Interviewer: The target is the Antitoxin Xre/MbcA/ParS-like toxin-binding domain-containing protein from Pseudomonadota: MATTGFLHQVISDEGFIAANTLAKVLHITQNDLAEVTGLSRDSVTKSARCKSRSTQARLRDTVEIINRVAEWSGGVGRAFAWFRSQPLPSFGDKTAEDLVKEGRAEAVKAYLARIADGGYA

The starting binder is this nanobody, numbered sequentially along its chain: EVQLVESGGGLVQAGGSLRLSCAASGFTFEFAKMGWYRQAPGKQRVVVASILLGVFTDYANSVKGRFTISRDNAKNTVYLQMNSLKPEDTAVYYCARAASPSSYEADSWGQGTQVTVSS

All structures and binding outcomes here are computed predictions, not laboratory measurements.

What does S102->T do in the binder's CDR3?

Designer: It scores level with the start, which remains the running best. Serine grazes target E71 and W72, while threonine rests against W72, to no evident benefit.

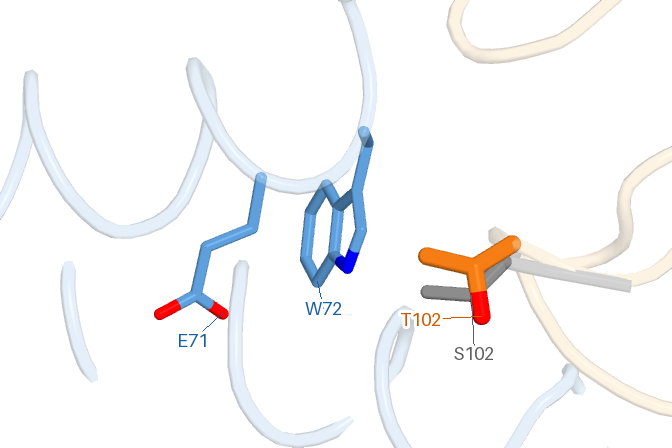
S102->T beside target E71 and W72, with the old side chain gray, the new one orange and target residues blue. Only one of the repeated predictions is pictured each time, with dashes for its possible hydrogen bonds; the text follows the consensus of the predictions, so the two can differ.

Interviewer: And L53->M in CDR2 with P101->Y in CDR3?

Designer: Predicted binding is weaker, so both are dropped. L53 lies against target W82 and I115, and P101 against target W72, I115 and A116. The variant cannot be placed reliably, and either replacement could be responsible.

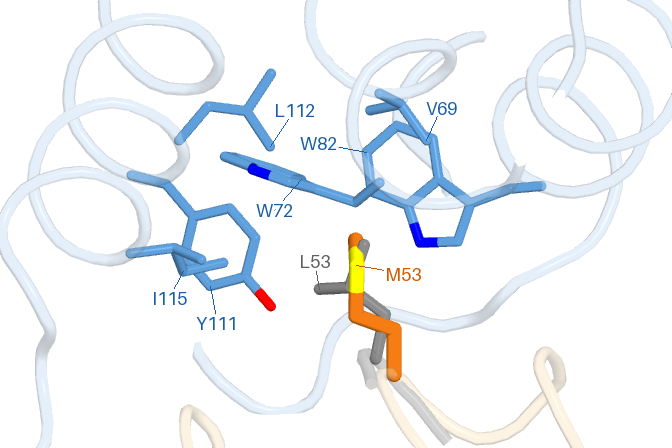
L53->M among target V69, W72, W82, Y111 and I115.

Interviewer: What about T28->V in CDR1 with R97->E in CDR3?

Designer: The prediction is essentially unchanged, and the start stays. There, T28 makes a backbone hydrogen bond with target G119, and R97 leans on target Y120. The variant's pose is too uncertain to say whether those contacts survive.

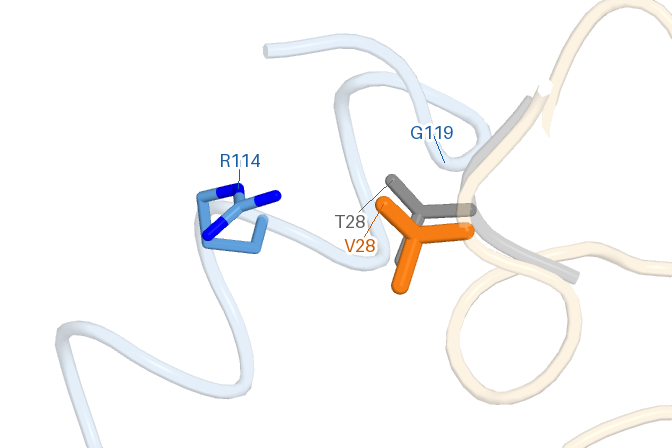
T28->V near target R114 and G119.

Interviewer: How do S100->G and S102->L fare in CDR3?

Designer: They bring a predicted gain and become the running best. Position 100 makes no lasting contact either way, while leucine settles against target W72. A larger nonpolar surface on that ring may help, though this round cannot separate the replacements.

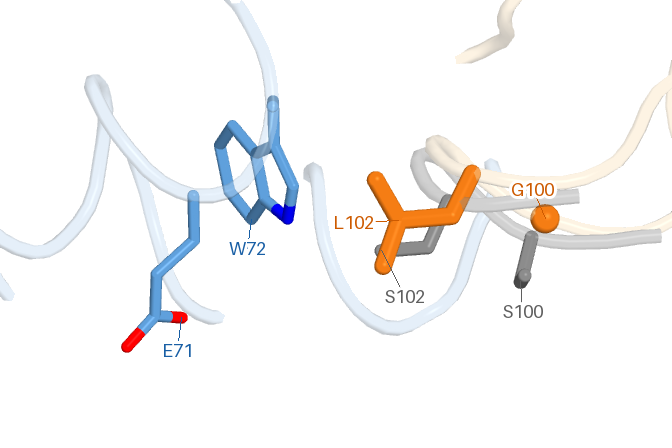
S100->G and S102->L with target E71 and W72.

Interviewer: Then L102->W?

Designer: It scores far below the running best. Leucine's contact with target W72 gives way to an uncertain pose, suggesting that tryptophan is too bulky here. Leucine stays.

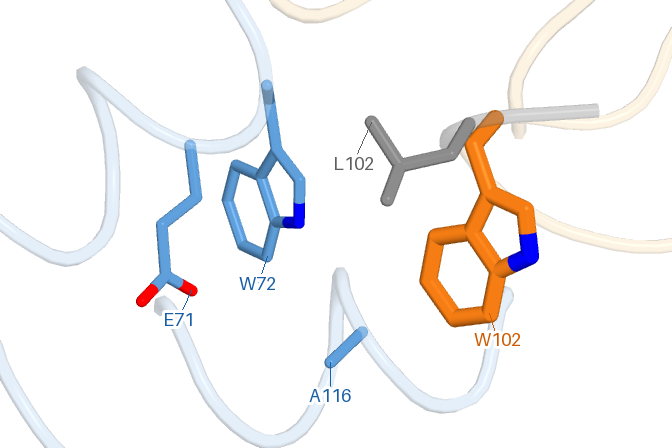
L102->W near target E71, W72 and A116.

Interviewer: What happens with F31->E in CDR1?

Designer: Predicted binding is stronger, and E31 is carried forward. Like phenylalanine, glutamate lies against target Y111, R114 and I115, but it adds a salt bridge with R114. That charge pairing plausibly outweighs losing the backbone bond between binder T28 and target G119.

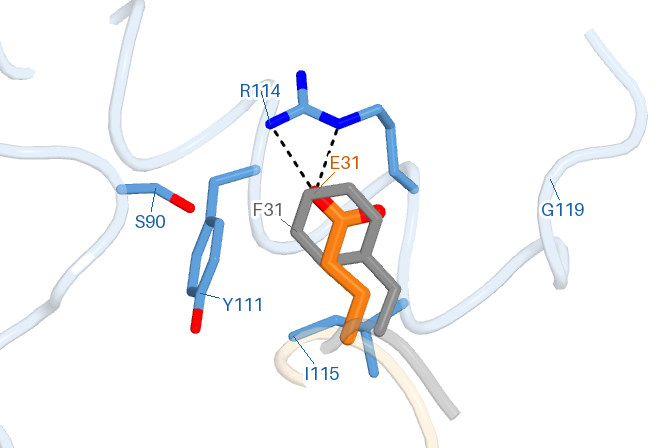
F31->E with target Y111, R114 and I115.

Interviewer: And L53->V with V55->T in CDR2?

Designer: A large predicted loss, so neither is kept. In the running best, L53 nestles among target V69, W72, W82, Y111 and I115, while V55 only brushes target W82 and Q86. Valine may be too short for that hydrophobic pocket, but the replacements come together and leave no dependable pose.

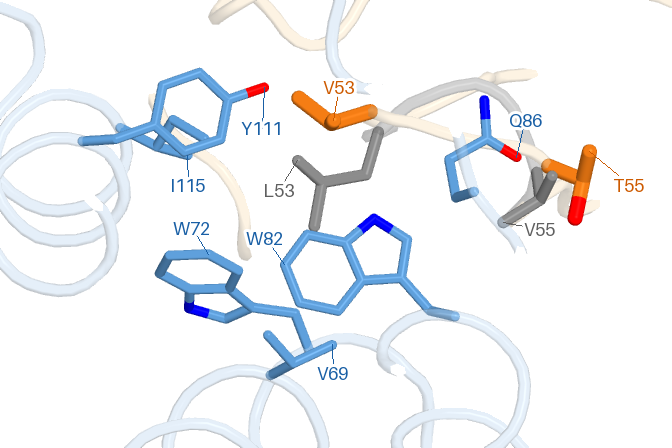
L53->V and V55->T laid onto the earlier design's pose, near target W72, W82, Q86 and I115.

Interviewer: What about L53->D alone?

Designer: It is predicted to destabilize the complex severely, and leucine remains. The new contacts are unresolved, but burying a charge in leucine's nonpolar pocket would probably be costly.

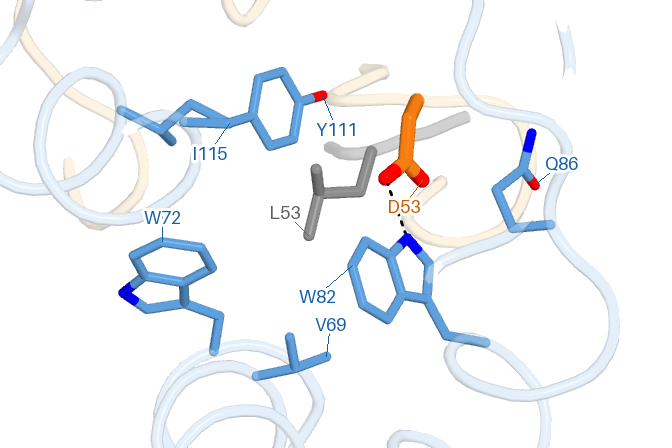
L53->D among target V69, W72, W82, Y111 and I115.

Interviewer: How does E31->G do?

Designer: It scores below the running best and is discarded. Glycine gives up the salt bridge with target R114 and the contact with target Y111, only skimming I115. The glutamate side chain seems to matter.

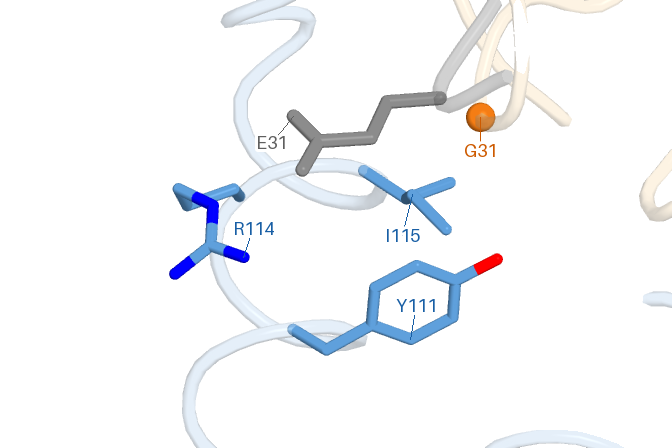
E31->G beside target Y111, R114 and I115.

Interviewer: And E30->Y in CDR1 with L102->M?

Designer: Predicted binding is much weaker, so both are dropped. E30 hydrogen-bonds to target Y111 and to the side chain and backbone of target S90. Tyrosine still touches target P89 and Y111 but loses those bonds, while methionine keeps the contact with target W72. That points toward position 30 without isolating it.

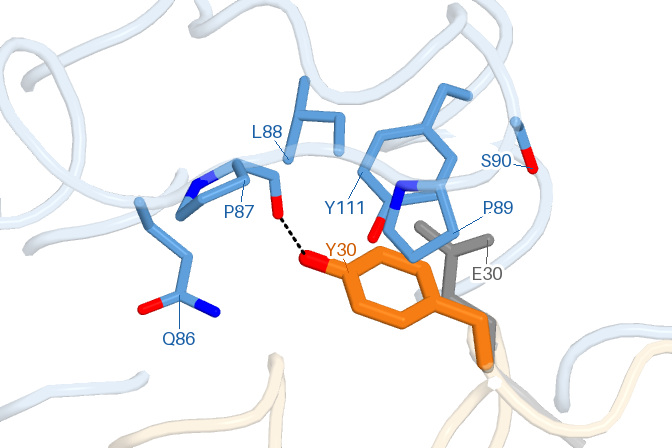
E30->Y near target P89, S90 and Y111.

Interviewer: What comes of L53->I with L102->W?

Designer: The pair scores far below the running best, which stands. Both leucines contact target W72, whereas the variant has no trustworthy placement. Since L102->W alone already causes a large loss, this says little about isoleucine.

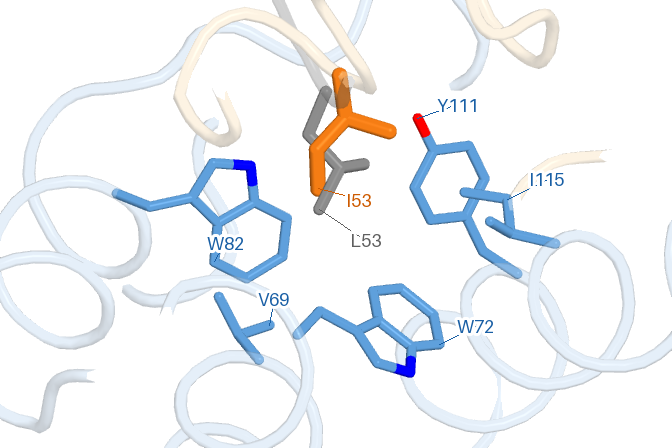
L53->I among target V69, W72, W82, Y111 and I115.

Interviewer: And P101->E?

Designer: That is a large predicted loss, and proline stays. Its ring sits against target W72, I115 and A116. Glutamate leaves the pose in doubt, and its charge probably suits that nonpolar patch poorly.

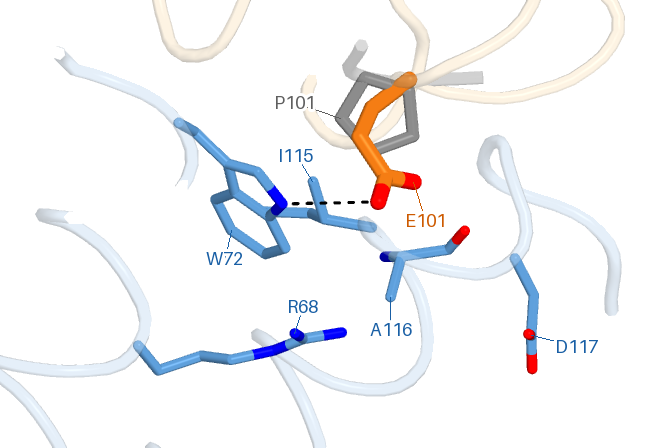
P101->E near target W72, I115, A116 and D117.

Interviewer: What does A99->K do in CDR3?

Designer: It is predicted to stabilize the complex and joins the running best. Alanine has no persistent contact, and lysine only just reaches target D117 and G118. Attraction to the aspartate is possible, but such faint contacts hardly explain the gain.

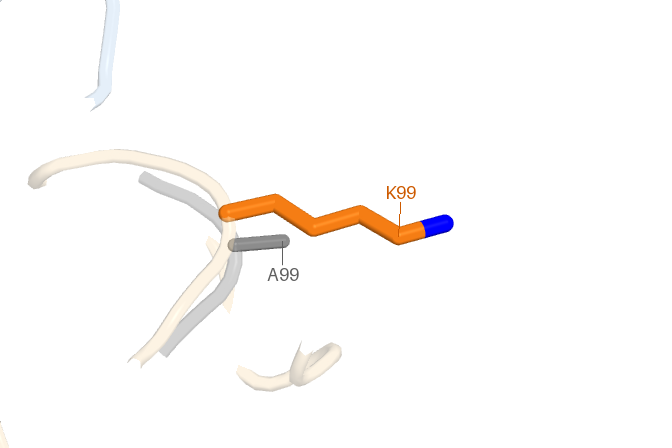
A99->K, with no target residue close enough to be drawn.

Interviewer: How about E31->F with A106->P in CDR3?

Designer: Predicted binding is far weaker, and neither is kept. Phenylalanine forfeits the salt bridge with target R114, and binder L53 loses contact with target V69 and Y111. Position 106 has no steady contact before or after, though proline might distort the loop.

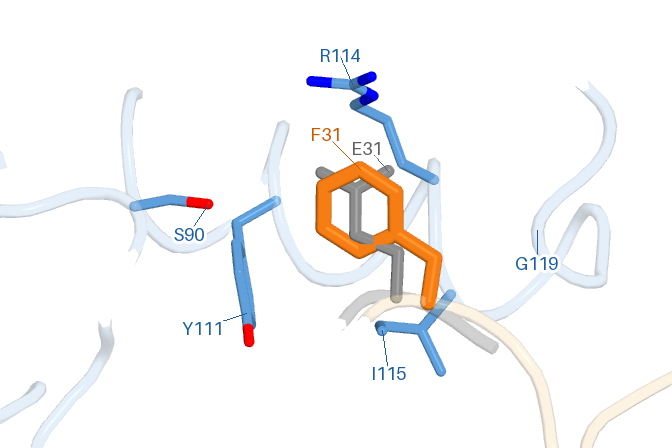
E31->F with target Y111, R114, I115 and G119.

Interviewer: And F29->V in CDR1 with G54->D in CDR2?

Designer: This scores above the running best and takes its place. Glycine grazes target Q86, whereas aspartate hydrogen-bonds to it, and binder framework residue N73 gains contact with target P89. Position 29 makes no lasting contact either way, but could contribute through loop shape.

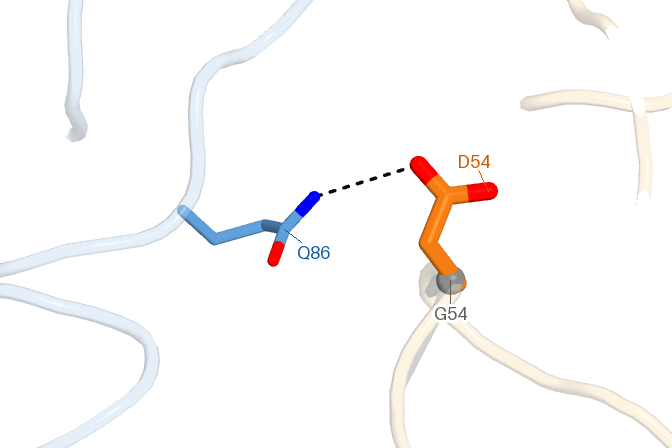
G54->D beside target Q86.

Interviewer: What about L102->G?

Designer: A predicted loss, so leucine is retained. Glycine has no side chain to lay against target W72, which supports the idea that leucine's contact is useful.

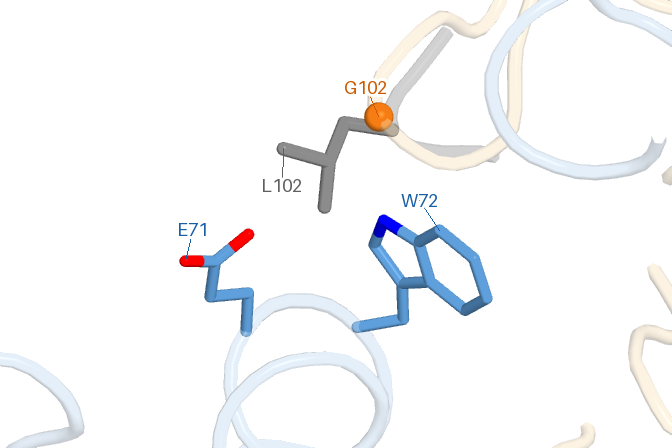
L102->G near target E71 and W72.

Interviewer: And E31->F with K99->A?

Designer: Together they are predicted to destabilize the complex, and both are dropped. Phenylalanine gains a backbone hydrogen bond with target G119 but loses the salt bridge to target R114, while position 99 brushes target G118 either way. Each undoes an earlier gain, so both may contribute.

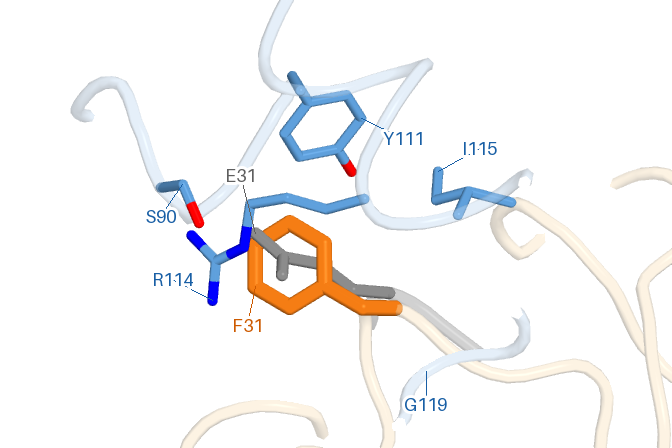
E31->F near target Y111, R114, I115 and G119.

Interviewer: How does P101->A fare?

Designer: It scores below the running best, so proline remains. Alanine still meets target W72 and I115 but loses A116. Proline's fuller ring or its rigidity may make the difference.

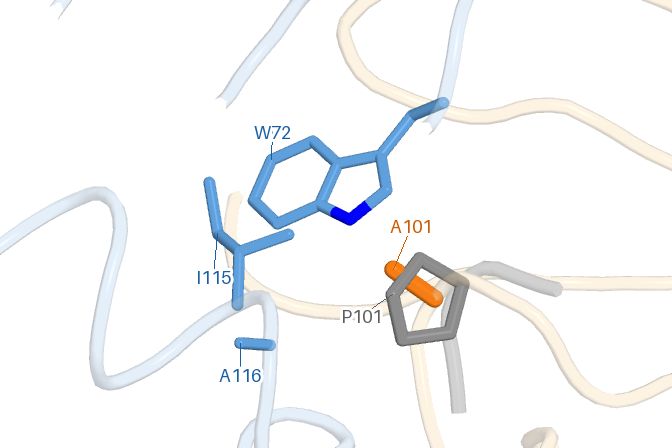
P101->A beside target W72, I115 and A116.

Interviewer: And F27->L in CDR1 with D54->R?

Designer: The predicted loss is large, and neither is carried forward. Position 27 loses a faint touch on target G119, and arginine lies against target Q86 without aspartate's hydrogen bond. That missing bond may matter, as may a change in CDR1's shape.

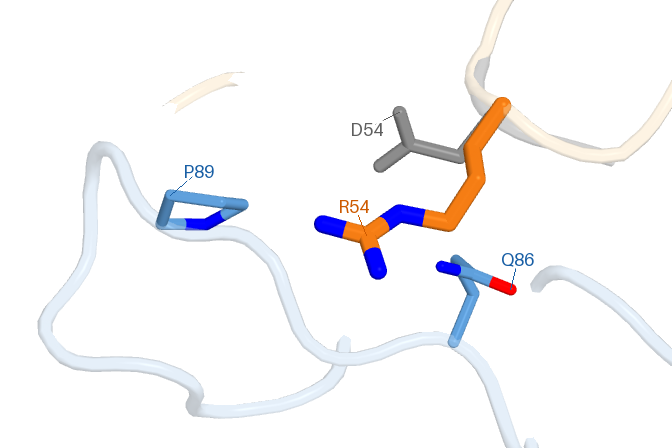
D54->R near target Q86 and P89.

Interviewer: Which design is best overall?

Designer: The one carrying F29->V, F31->E, G54->D, A99->K, S100->G and S102->L, with predicted binding far stronger than the start's: EVQLVESGGGLVQAGGSLRLSCAASGFTVEEAKMGWYRQAPGKQRVVVASILLDVFTDYANSVKGRFTISRDNAKNTVYLQMNSLKPEDTAVYYCARAKGPLSYEADSWGQGTQVTVSS

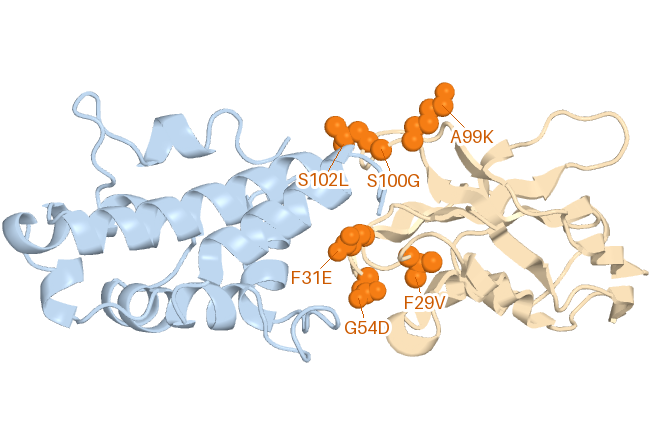
The whole final complex, with the target pale blue, the binder pale orange and side chains that differ from the start as orange spheres.

Interviewer: What does this target want from a binder?

Designer: The predictions favor a hydrophobic center with acidic residues around it. Binder L53 fills the pocket of target V69, W72, W82, Y111 and I115. Proline at binder position 101 covers target W72, I115 and A116, and a medium-sized nonpolar side chain, leucine, suits position 102.

Around that center, binder E30 hydrogen-bonds to target S90 and Y111, binder E31 pairs with target R114, and binder D54 bonds to target Q86, though of these only position 31 is varied alone. Binder L52 and F56 add nonpolar contacts and binder D107 bonds to target Y120, but their importance is untested.

The predictions argue against negative charge at binder positions 53 and 101, tryptophan at 102, and trimming the side chains at 31, 101 or 102. Less certainly, they also disfavor giving up the hydrogen bonds at 30 and 54.